# Reshaping a nanobody interface against a DUF1488 protein

The starting design was a 116-residue nanobody set against a helical face and adjoining loop of a DUF1488 domain-containing protein from Aliidongia. All structures and binding effects here came from computation, with nothing measured.

Target: MPIFTFPDDAEWDDELRAVVFSVEVGEYRGQIRVPRSLFQSLLPVSPTPEACVEAFHLERARFEQAVERRIRERRLSPDGNIDLSIADLKQ

Starting nanobody: QVQLQESGGGLVQAGGSLRLSCAASGNTFGIISMGWYRQAPGKEREFVAGILNELTIYADSVKGRFTISRDNAKNTVYLQMNSLKPEDTAVYYCAASSFREFDQYWGQGTQVTVSS

Folding the sequences together gives this model.
């Protein structure tokens, strides 16, 4: 069973307009992006940078589980990182 | 599922105050955020105020006049509306979200009418 490590490094990225965090498994090191639009579709509050980061922390396990699933299924984004979508969270 | 019930709306003179309540019932575990939207006739629904954990967020048009608060034991949020203006006239809707269900829930709305 592979061991996933998620450093405590989540932060808002103004250029990507996303919450960004990391995953490590074996030799793979990936950047995960959770776009503002994902939070906008799921929250009843304005998705300010602070609100997006707070929502990530409140539901961290669900985001991590989605990342693990994407990696196990070999479904990386073209650049070798992962852009999460609503569909990834609904599994 | 989750049901949201708003209350506290009514008719008030400009400069007056109202306090809205929104009680969540049903399968409420996993709700992480609640907030208020409003819609005036012929206009799009707009965000008013919300709570996400300890973070409170306000639309610019209501900052300093409205205060959102919550009672976690009752799964209830409140919107204290002070210094009301005629342009605050709208149907106010409560909204909540649960990442477990990946859903947003909406109440039926409560009318707030501010006369000059």
């Amino acid at each position: 069973m592979p061991i996933f490590t998620f450093p405590d490094d989540a932060e808002w990225d103004d250029e990507l307009r996303a919450v960004v965090f990391s995953v490590e498994v074996g030799e793979y090191r990936g950047q995960i992006r959770v776009p503002r639009s994902l939070f906008q579709s799921l929250l009843p509050v304005s998705p300010t940078p602070e609100a997006c980061v707070e929502a990530f922390h409140l539901e961290r396990a669900r985001f991590e589980q989605a990342v693990e699933r994407r990696i196990r299924e070999r479904r990386l984004s073209p650049d070798g990182n992962i852009d999460l979508s609503i569909a990834d969270l609904k599994q | 599922q989750v049901q949201l019930q708003e209350s506290g709306g009514g008719l008030v003179q400009a400069g007056g105050s109202l306090r809205l309540s929104c009680a969540a019932s049903g399968n409420t575990f996993g709700i992480i955020s609640m907030g208020w939207y409003r819609q005036a006739p012929g206009k799009e629904r707009e965000f008013v105020a919300g709570i996400l954990n300890e973070l409170t967020i306000y639309a610019d048009s209501v900052k300093g006049r409205f205060t959102i608060s919550r009672d976690n034991a009752k799964n209830t949020v409140y919107l204290q509306m002070n210094s009301l203006k005629p342009e605050d006239t709208a149907v106010y809707y409560c909204a909540a979200s649960s990442f477990r269900e990946f859903d947003q829930y909406w109440g039926q709305g409560t009318q707030v009418t501010v006369s000059s």

Numbering runs sequentially along each chain, without an antibody scheme. The binder's CDR2 lay along the target's E50 to L58, while CDR3 reached the target's L42, E59, R62, L89 and K90. Binder S33, Y37 and S97 surrounded the target's loop residue P44.

## The CDR3 edge and the CDR2 face

The first candidate changed F to Y at position 102, and the modelled interaction got weaker. The phenylalanine had rested on target L89 and K90. Adding a hydroxyl may have been awkward there, but no reliable pose emerged to show why.

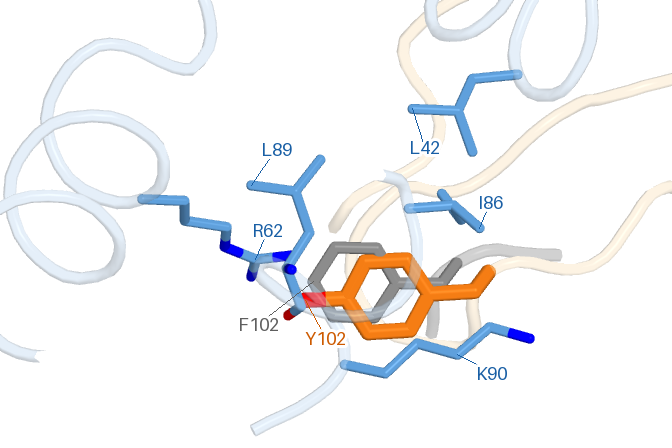
F to Y at position 102 near target L89 and K90, with the old side chain gray, the new one orange and target residues blue. Throughout, dashed lines are the polar contacts of just the one model drawn; a bond that most other predictions lack is treated as absent in the text.

Next came L to I at position 52, L to R at 55, I to P at 57 and F to V at 99. The modelled interaction became much weaker, with no convincing placement. All four had made contact, especially binder L52, nestled among target L43, A51, E54, A55 and L58, so the blame could not be divided.

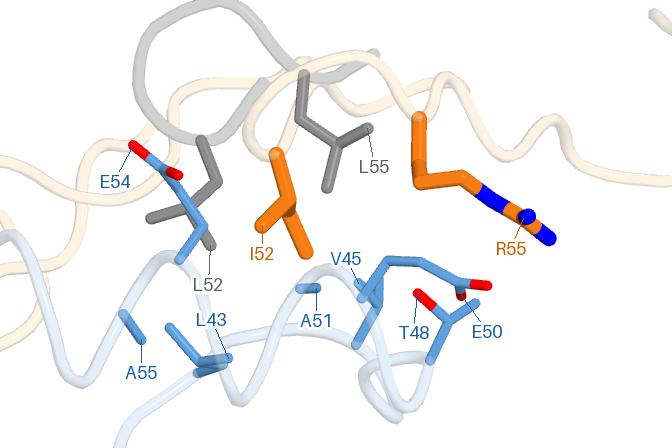
L to I at position 52 and L to R at 55, near target L43, E50 and A51.

Combining S to G at position 33, G to A at 35, S to L at 97 and F to Y at 99 also weakened the modelled interaction greatly. The pose was uncertain. Leucine could not keep a serine-like side-chain hydrogen bond to the target's L42 backbone, and may have crowded target P44.

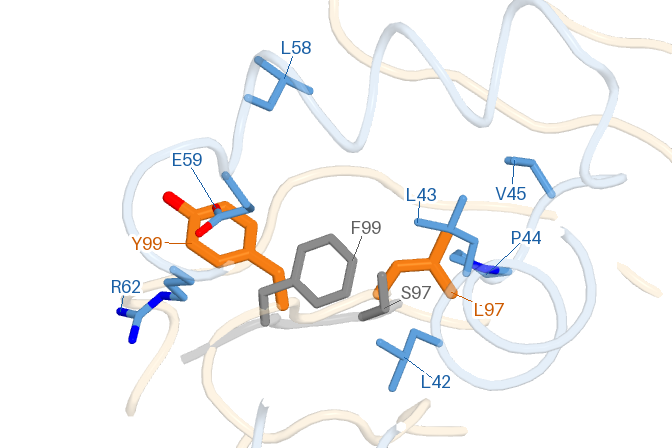
F to Y at position 99 and S to L at 97, overlaid on the earlier pose near target L42, P44 and E59.

## Around the target's proline loop

With Q to I at position 104, the modelled interaction got stronger, and this became the baseline. Glutamine had hydrogen-bonded to the target's L43 backbone, whereas isoleucine lay against target L42, L43 and P44. Covering that greasy stretch was apparently worth more than the polar bond.

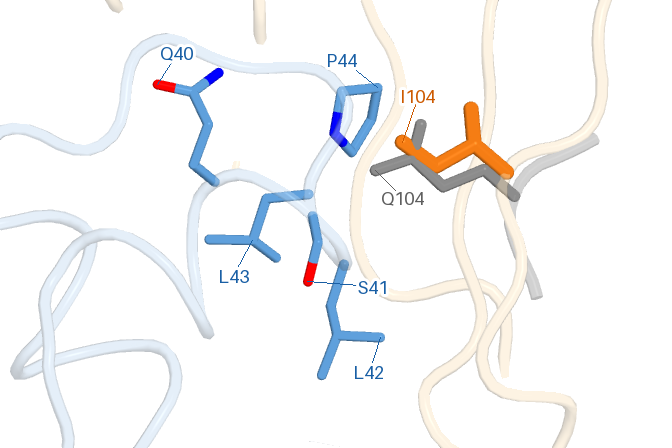
Q to I at position 104 beside target L42, L43 and P44.

Changing N to M at position 53 and I to G at 57 left the modelled interaction far weaker and the pose unresolved. The pair removed both an amide bonded to target E54 and a side chain covering target V45.

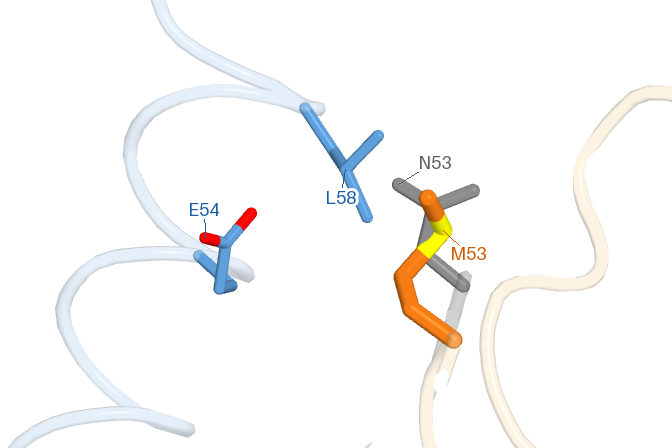
N to M at position 53 beside target E54 and L58.

Another candidate carried L to K at position 52, A to M at 95, S to M at 97 and F to R at 99. Its modelled interaction was much weaker, without a dependable pose. Lysine may have put a charge into the mostly nonpolar site of binder L52, and the methionines added bulk near target P44.

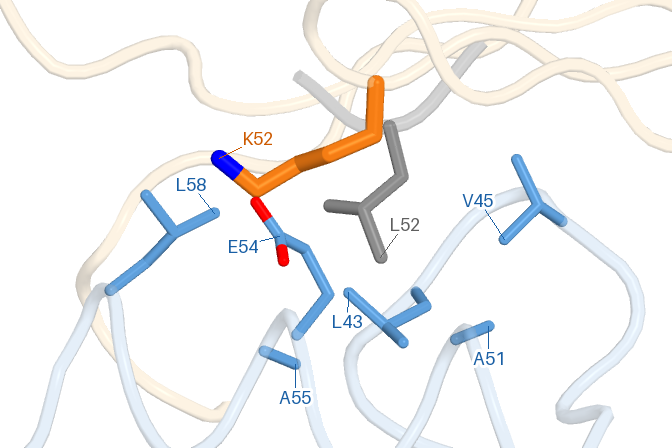
L to K at position 52, overlaid on the earlier pose among target L43, A51, A55 and L58.

S to T at position 33, L to K at 55, S to V at 97 and F to Y at 99 likewise gave a far weaker modelled interaction. No trustworthy arrangement was found, though two branched side chains replacing serines beside target P44 could have been a tight fit.

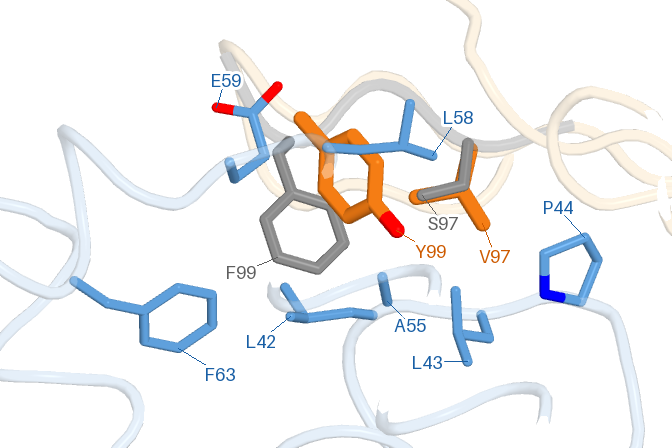
F to Y at position 99 and S to V at 97, near target L42, P44 and E59.

## Along the helix bearing target E54 and E59

The modelled interaction after N to G at position 53, I to Y at 57, F to R at 99 and I to L at 104 was much weaker. Binder R99 gained a salt bridge to target E59 and a backbone hydrogen bond to target R62, and Y57 added target A51. However, position 53 lost its bond to target E54, and both 99 and 104 left target L42. Attractive new contacts did not guarantee a net gain.

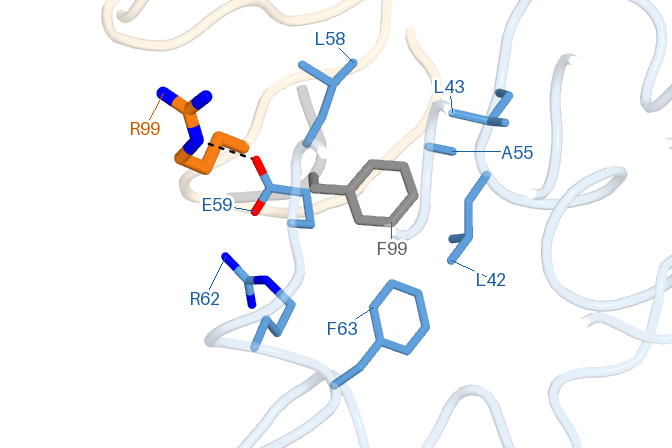
F to R at position 99 near target L42, E59 and R62.

S to G at position 33, L to Y at 52, N to Y at 53 and I to H at 104 sharply weakened the modelled interaction. Without a credible pose, the cause stayed open. Adjacent tyrosines might have crowded the helix, and histidine was a more polar partner for the target's L42 to P44.

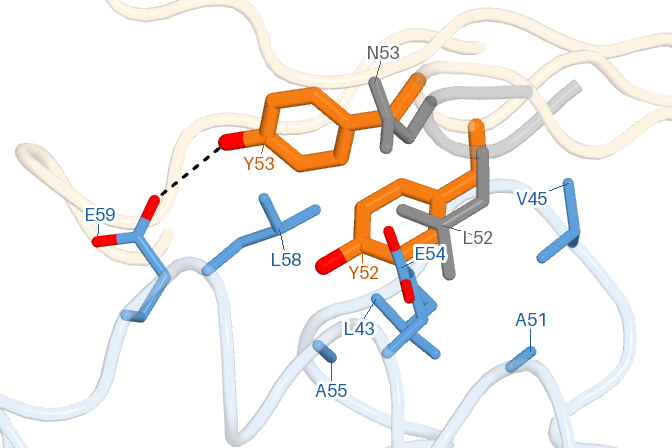
L to Y at position 52 and N to Y at 53, near target A51, E54 and L58.

Pairing S to A at position 33 with F to R at 99 made the modelled interaction stronger, and both were carried forward. Alanine still touched target P44. Arginine gave up phenylalanine's contacts with target L42 and F63 but formed a salt bridge with target E59. Binder R100 exchanged a like-charge approach to target R62 for a backbone hydrogen bond, although S97 lost its bond to target L42. Better charge matching was a plausible reason, but neither mutation was tested alone.

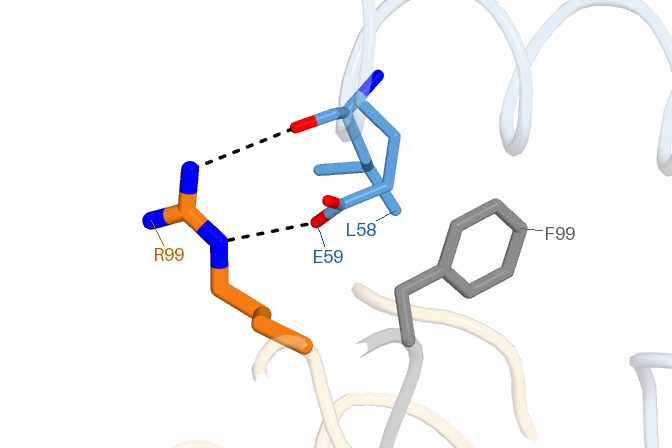
F to R at position 99 near target L58 and E59, with the old binder overlaid on the new pose.

N to G at position 53, by itself, left the modelled interaction about the same, so the baseline stood. Glycine only grazed target E54 and L58, suggesting that asparagine's hydrogen bond had been dispensable.

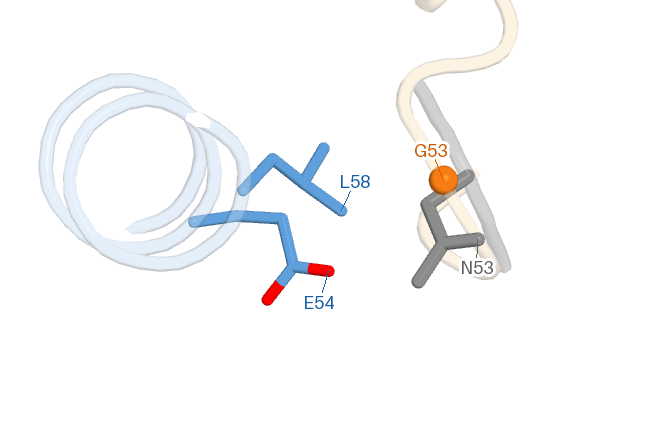
N to G at position 53 beside target E54 and L58.

## The loop's cradle and the CDR3 tip

After G to F at position 35, the modelled interaction was far weaker. Glycine had just brushed target P44. The variant found no settled pose, probably because the ring filled space that the target's loop needed.

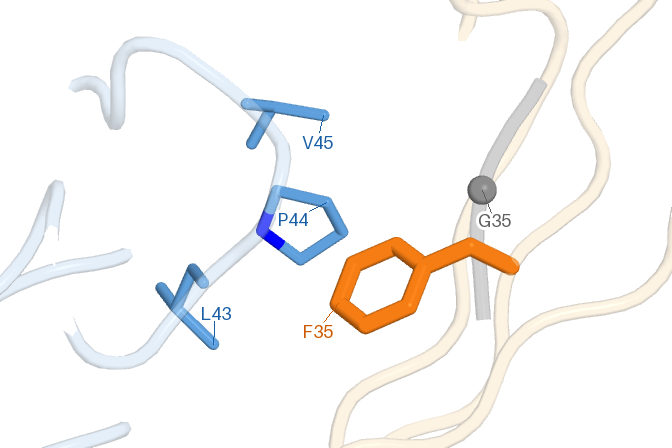
G to F at position 35 near target L43, P44 and V45.

A to R at position 96 with F to R at 102 weakened the modelled interaction considerably. Position 96 remained marginal, while 102 went from lying against target L42, E59, R62 and L89 to skimming R62 alone. Binder R99 and R100 also lost their backbone bonds to it. More positive charge near the target's R62 and K90 was likely unwelcome.

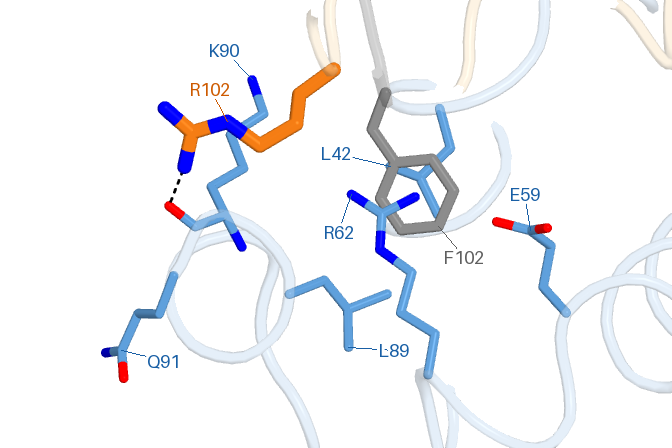
F to R at position 102 near target R62, L89 and K90.

M to V at position 34, R to Q at 100, E to G at 101 and F to V at 102 together strengthened the modelled interaction, giving a new baseline. Binder V102 settled on target I86 and K90. Q100 made backbone hydrogen bonds with target E59 and R62, and the previously unengaged position 101 made one with R62. V34 stayed peripheral, and R99 lost its salt bridge. A less charged, more pliable tip may have fitted better.

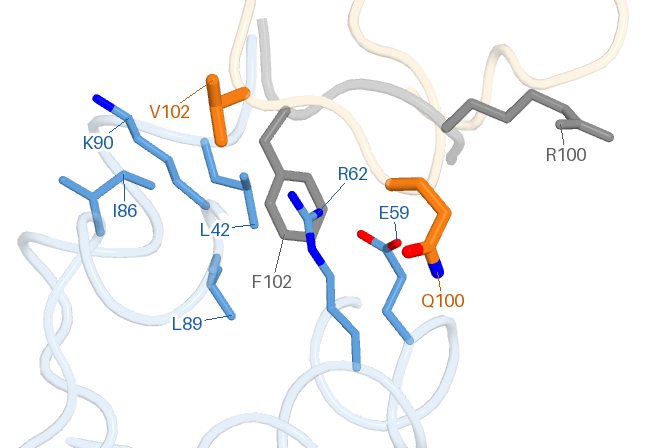
F to V at position 102 and R to Q at 100, near target R62, I86 and K90.

## CDR2 and its neighbors

I to Q at position 51, L to I at 55, S to P at 97 and G to Q at 101 produced a much weaker modelled interaction and no clear pose. Adding proline and removing glycine could both have restricted the CDR3 shape that reached target R62.

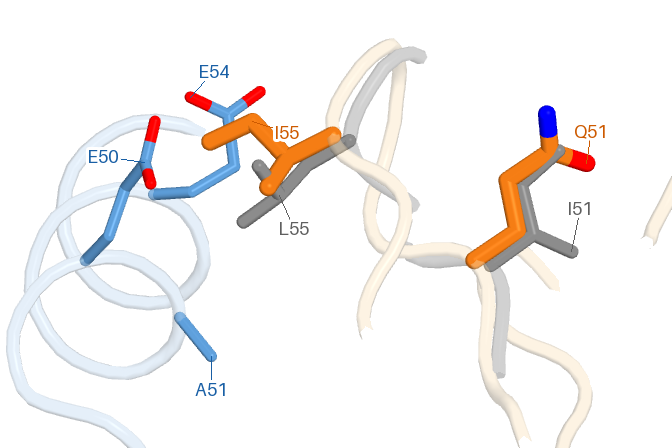
L to I at position 55 and I to Q at 51, overlaid on the earlier pose near target E50, A51 and E54.

On its own, I to F at position 57 made the modelled interaction far weaker. The ring met target A51 instead of V45, while binder L55 lost A51 and picked up target E54. That reshuffling only partly explained so large a drop.

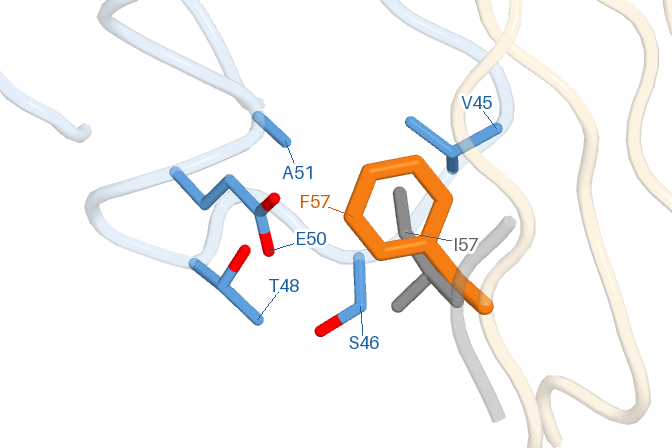
I to F at position 57 near target V45 and A51.

The modelled interaction also fell steeply with I to V at position 32, L to S at 52, S to E at 97 and G to F at 101. The placement was unreliable. Serine would have left much of leucine's broad footprint on the helix bare, though any of the four could have contributed.

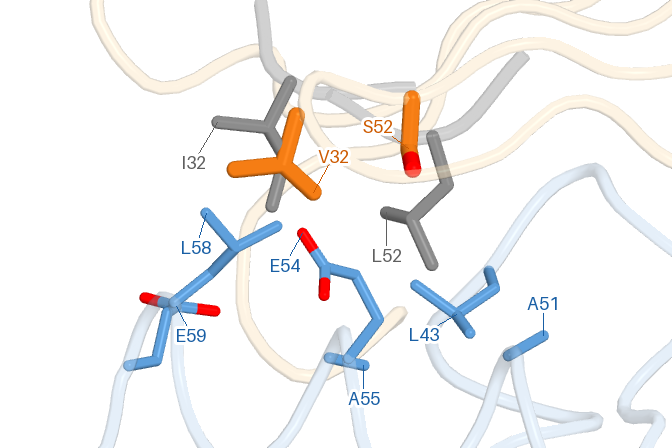
L to S at position 52 and I to V at 32, overlaid on the earlier pose near target L43, L58 and E59.

I to L at position 32, N to G at 53, E to R at 54 and I to F at 57 yielded a stronger modelled interaction, and all were kept. Position 32 went from grazing target E59 to covering target L42, L43, L58 and E59. Binder R54 made a backbone hydrogen bond with target E54, replacing an acid that may have been repelled there. F57 now touched both target V45 and A51, so its effect apparently depended on the accompanying mutations.

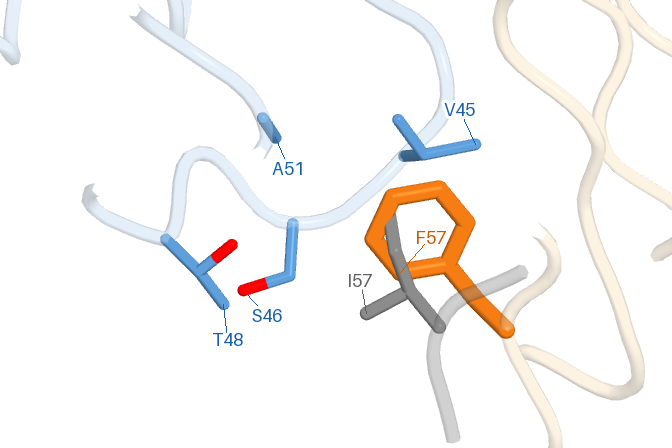
I to F at position 57 near target V45, S46 and A51.

## The interface as a whole

That candidate was the overall best, with a confidently predicted pose and a far stronger modelled interaction than the start.

Best design: QVQLQESGGGLVQAGGSLRLSCAASGNTFGILAVGWYRQAPGKEREFVAGILGRLTFYADSVKGRFTISRDNAKNTVYLQMNSLKPEDTAVYYCAASSRQGVDIYWGQGTQVTVSS

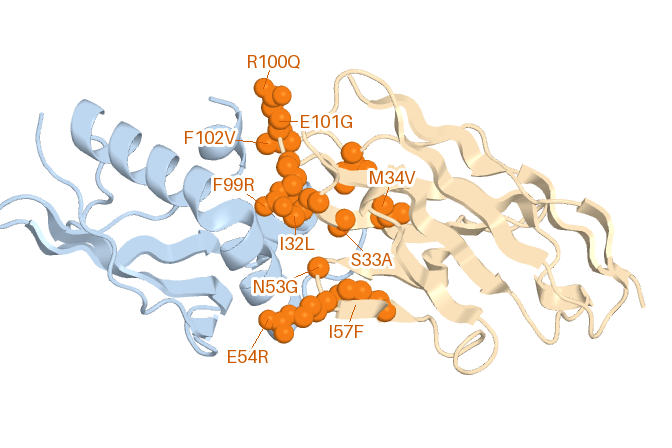
The final complex, with target pale blue, binder pale orange and side chains differing from the start as orange spheres.

The predictions favored nonpolar cover for the target's L42 to V45 and neighboring helix, supplied by binder L32, L52, L55 and I104. Isoleucine at 104 was the one gain isolated by a single mutation. F57 fitted only alongside other changes, and every candidate replacing L52 fared badly, though always with additional mutations.

Near target P44, they favored small binder residues: A33, G35 and S97. Toward the acidic helix, the best design placed R54 by target E54 and R99 in a restored salt bridge with target E59, while position 53 needed no side chain. Binder G101 bonded to target R62, and compact V102 covered target I86, L89 and K90. The models argued against bulk at 35, tyrosine at 102 and extra positive charge facing the target's R62 and K90.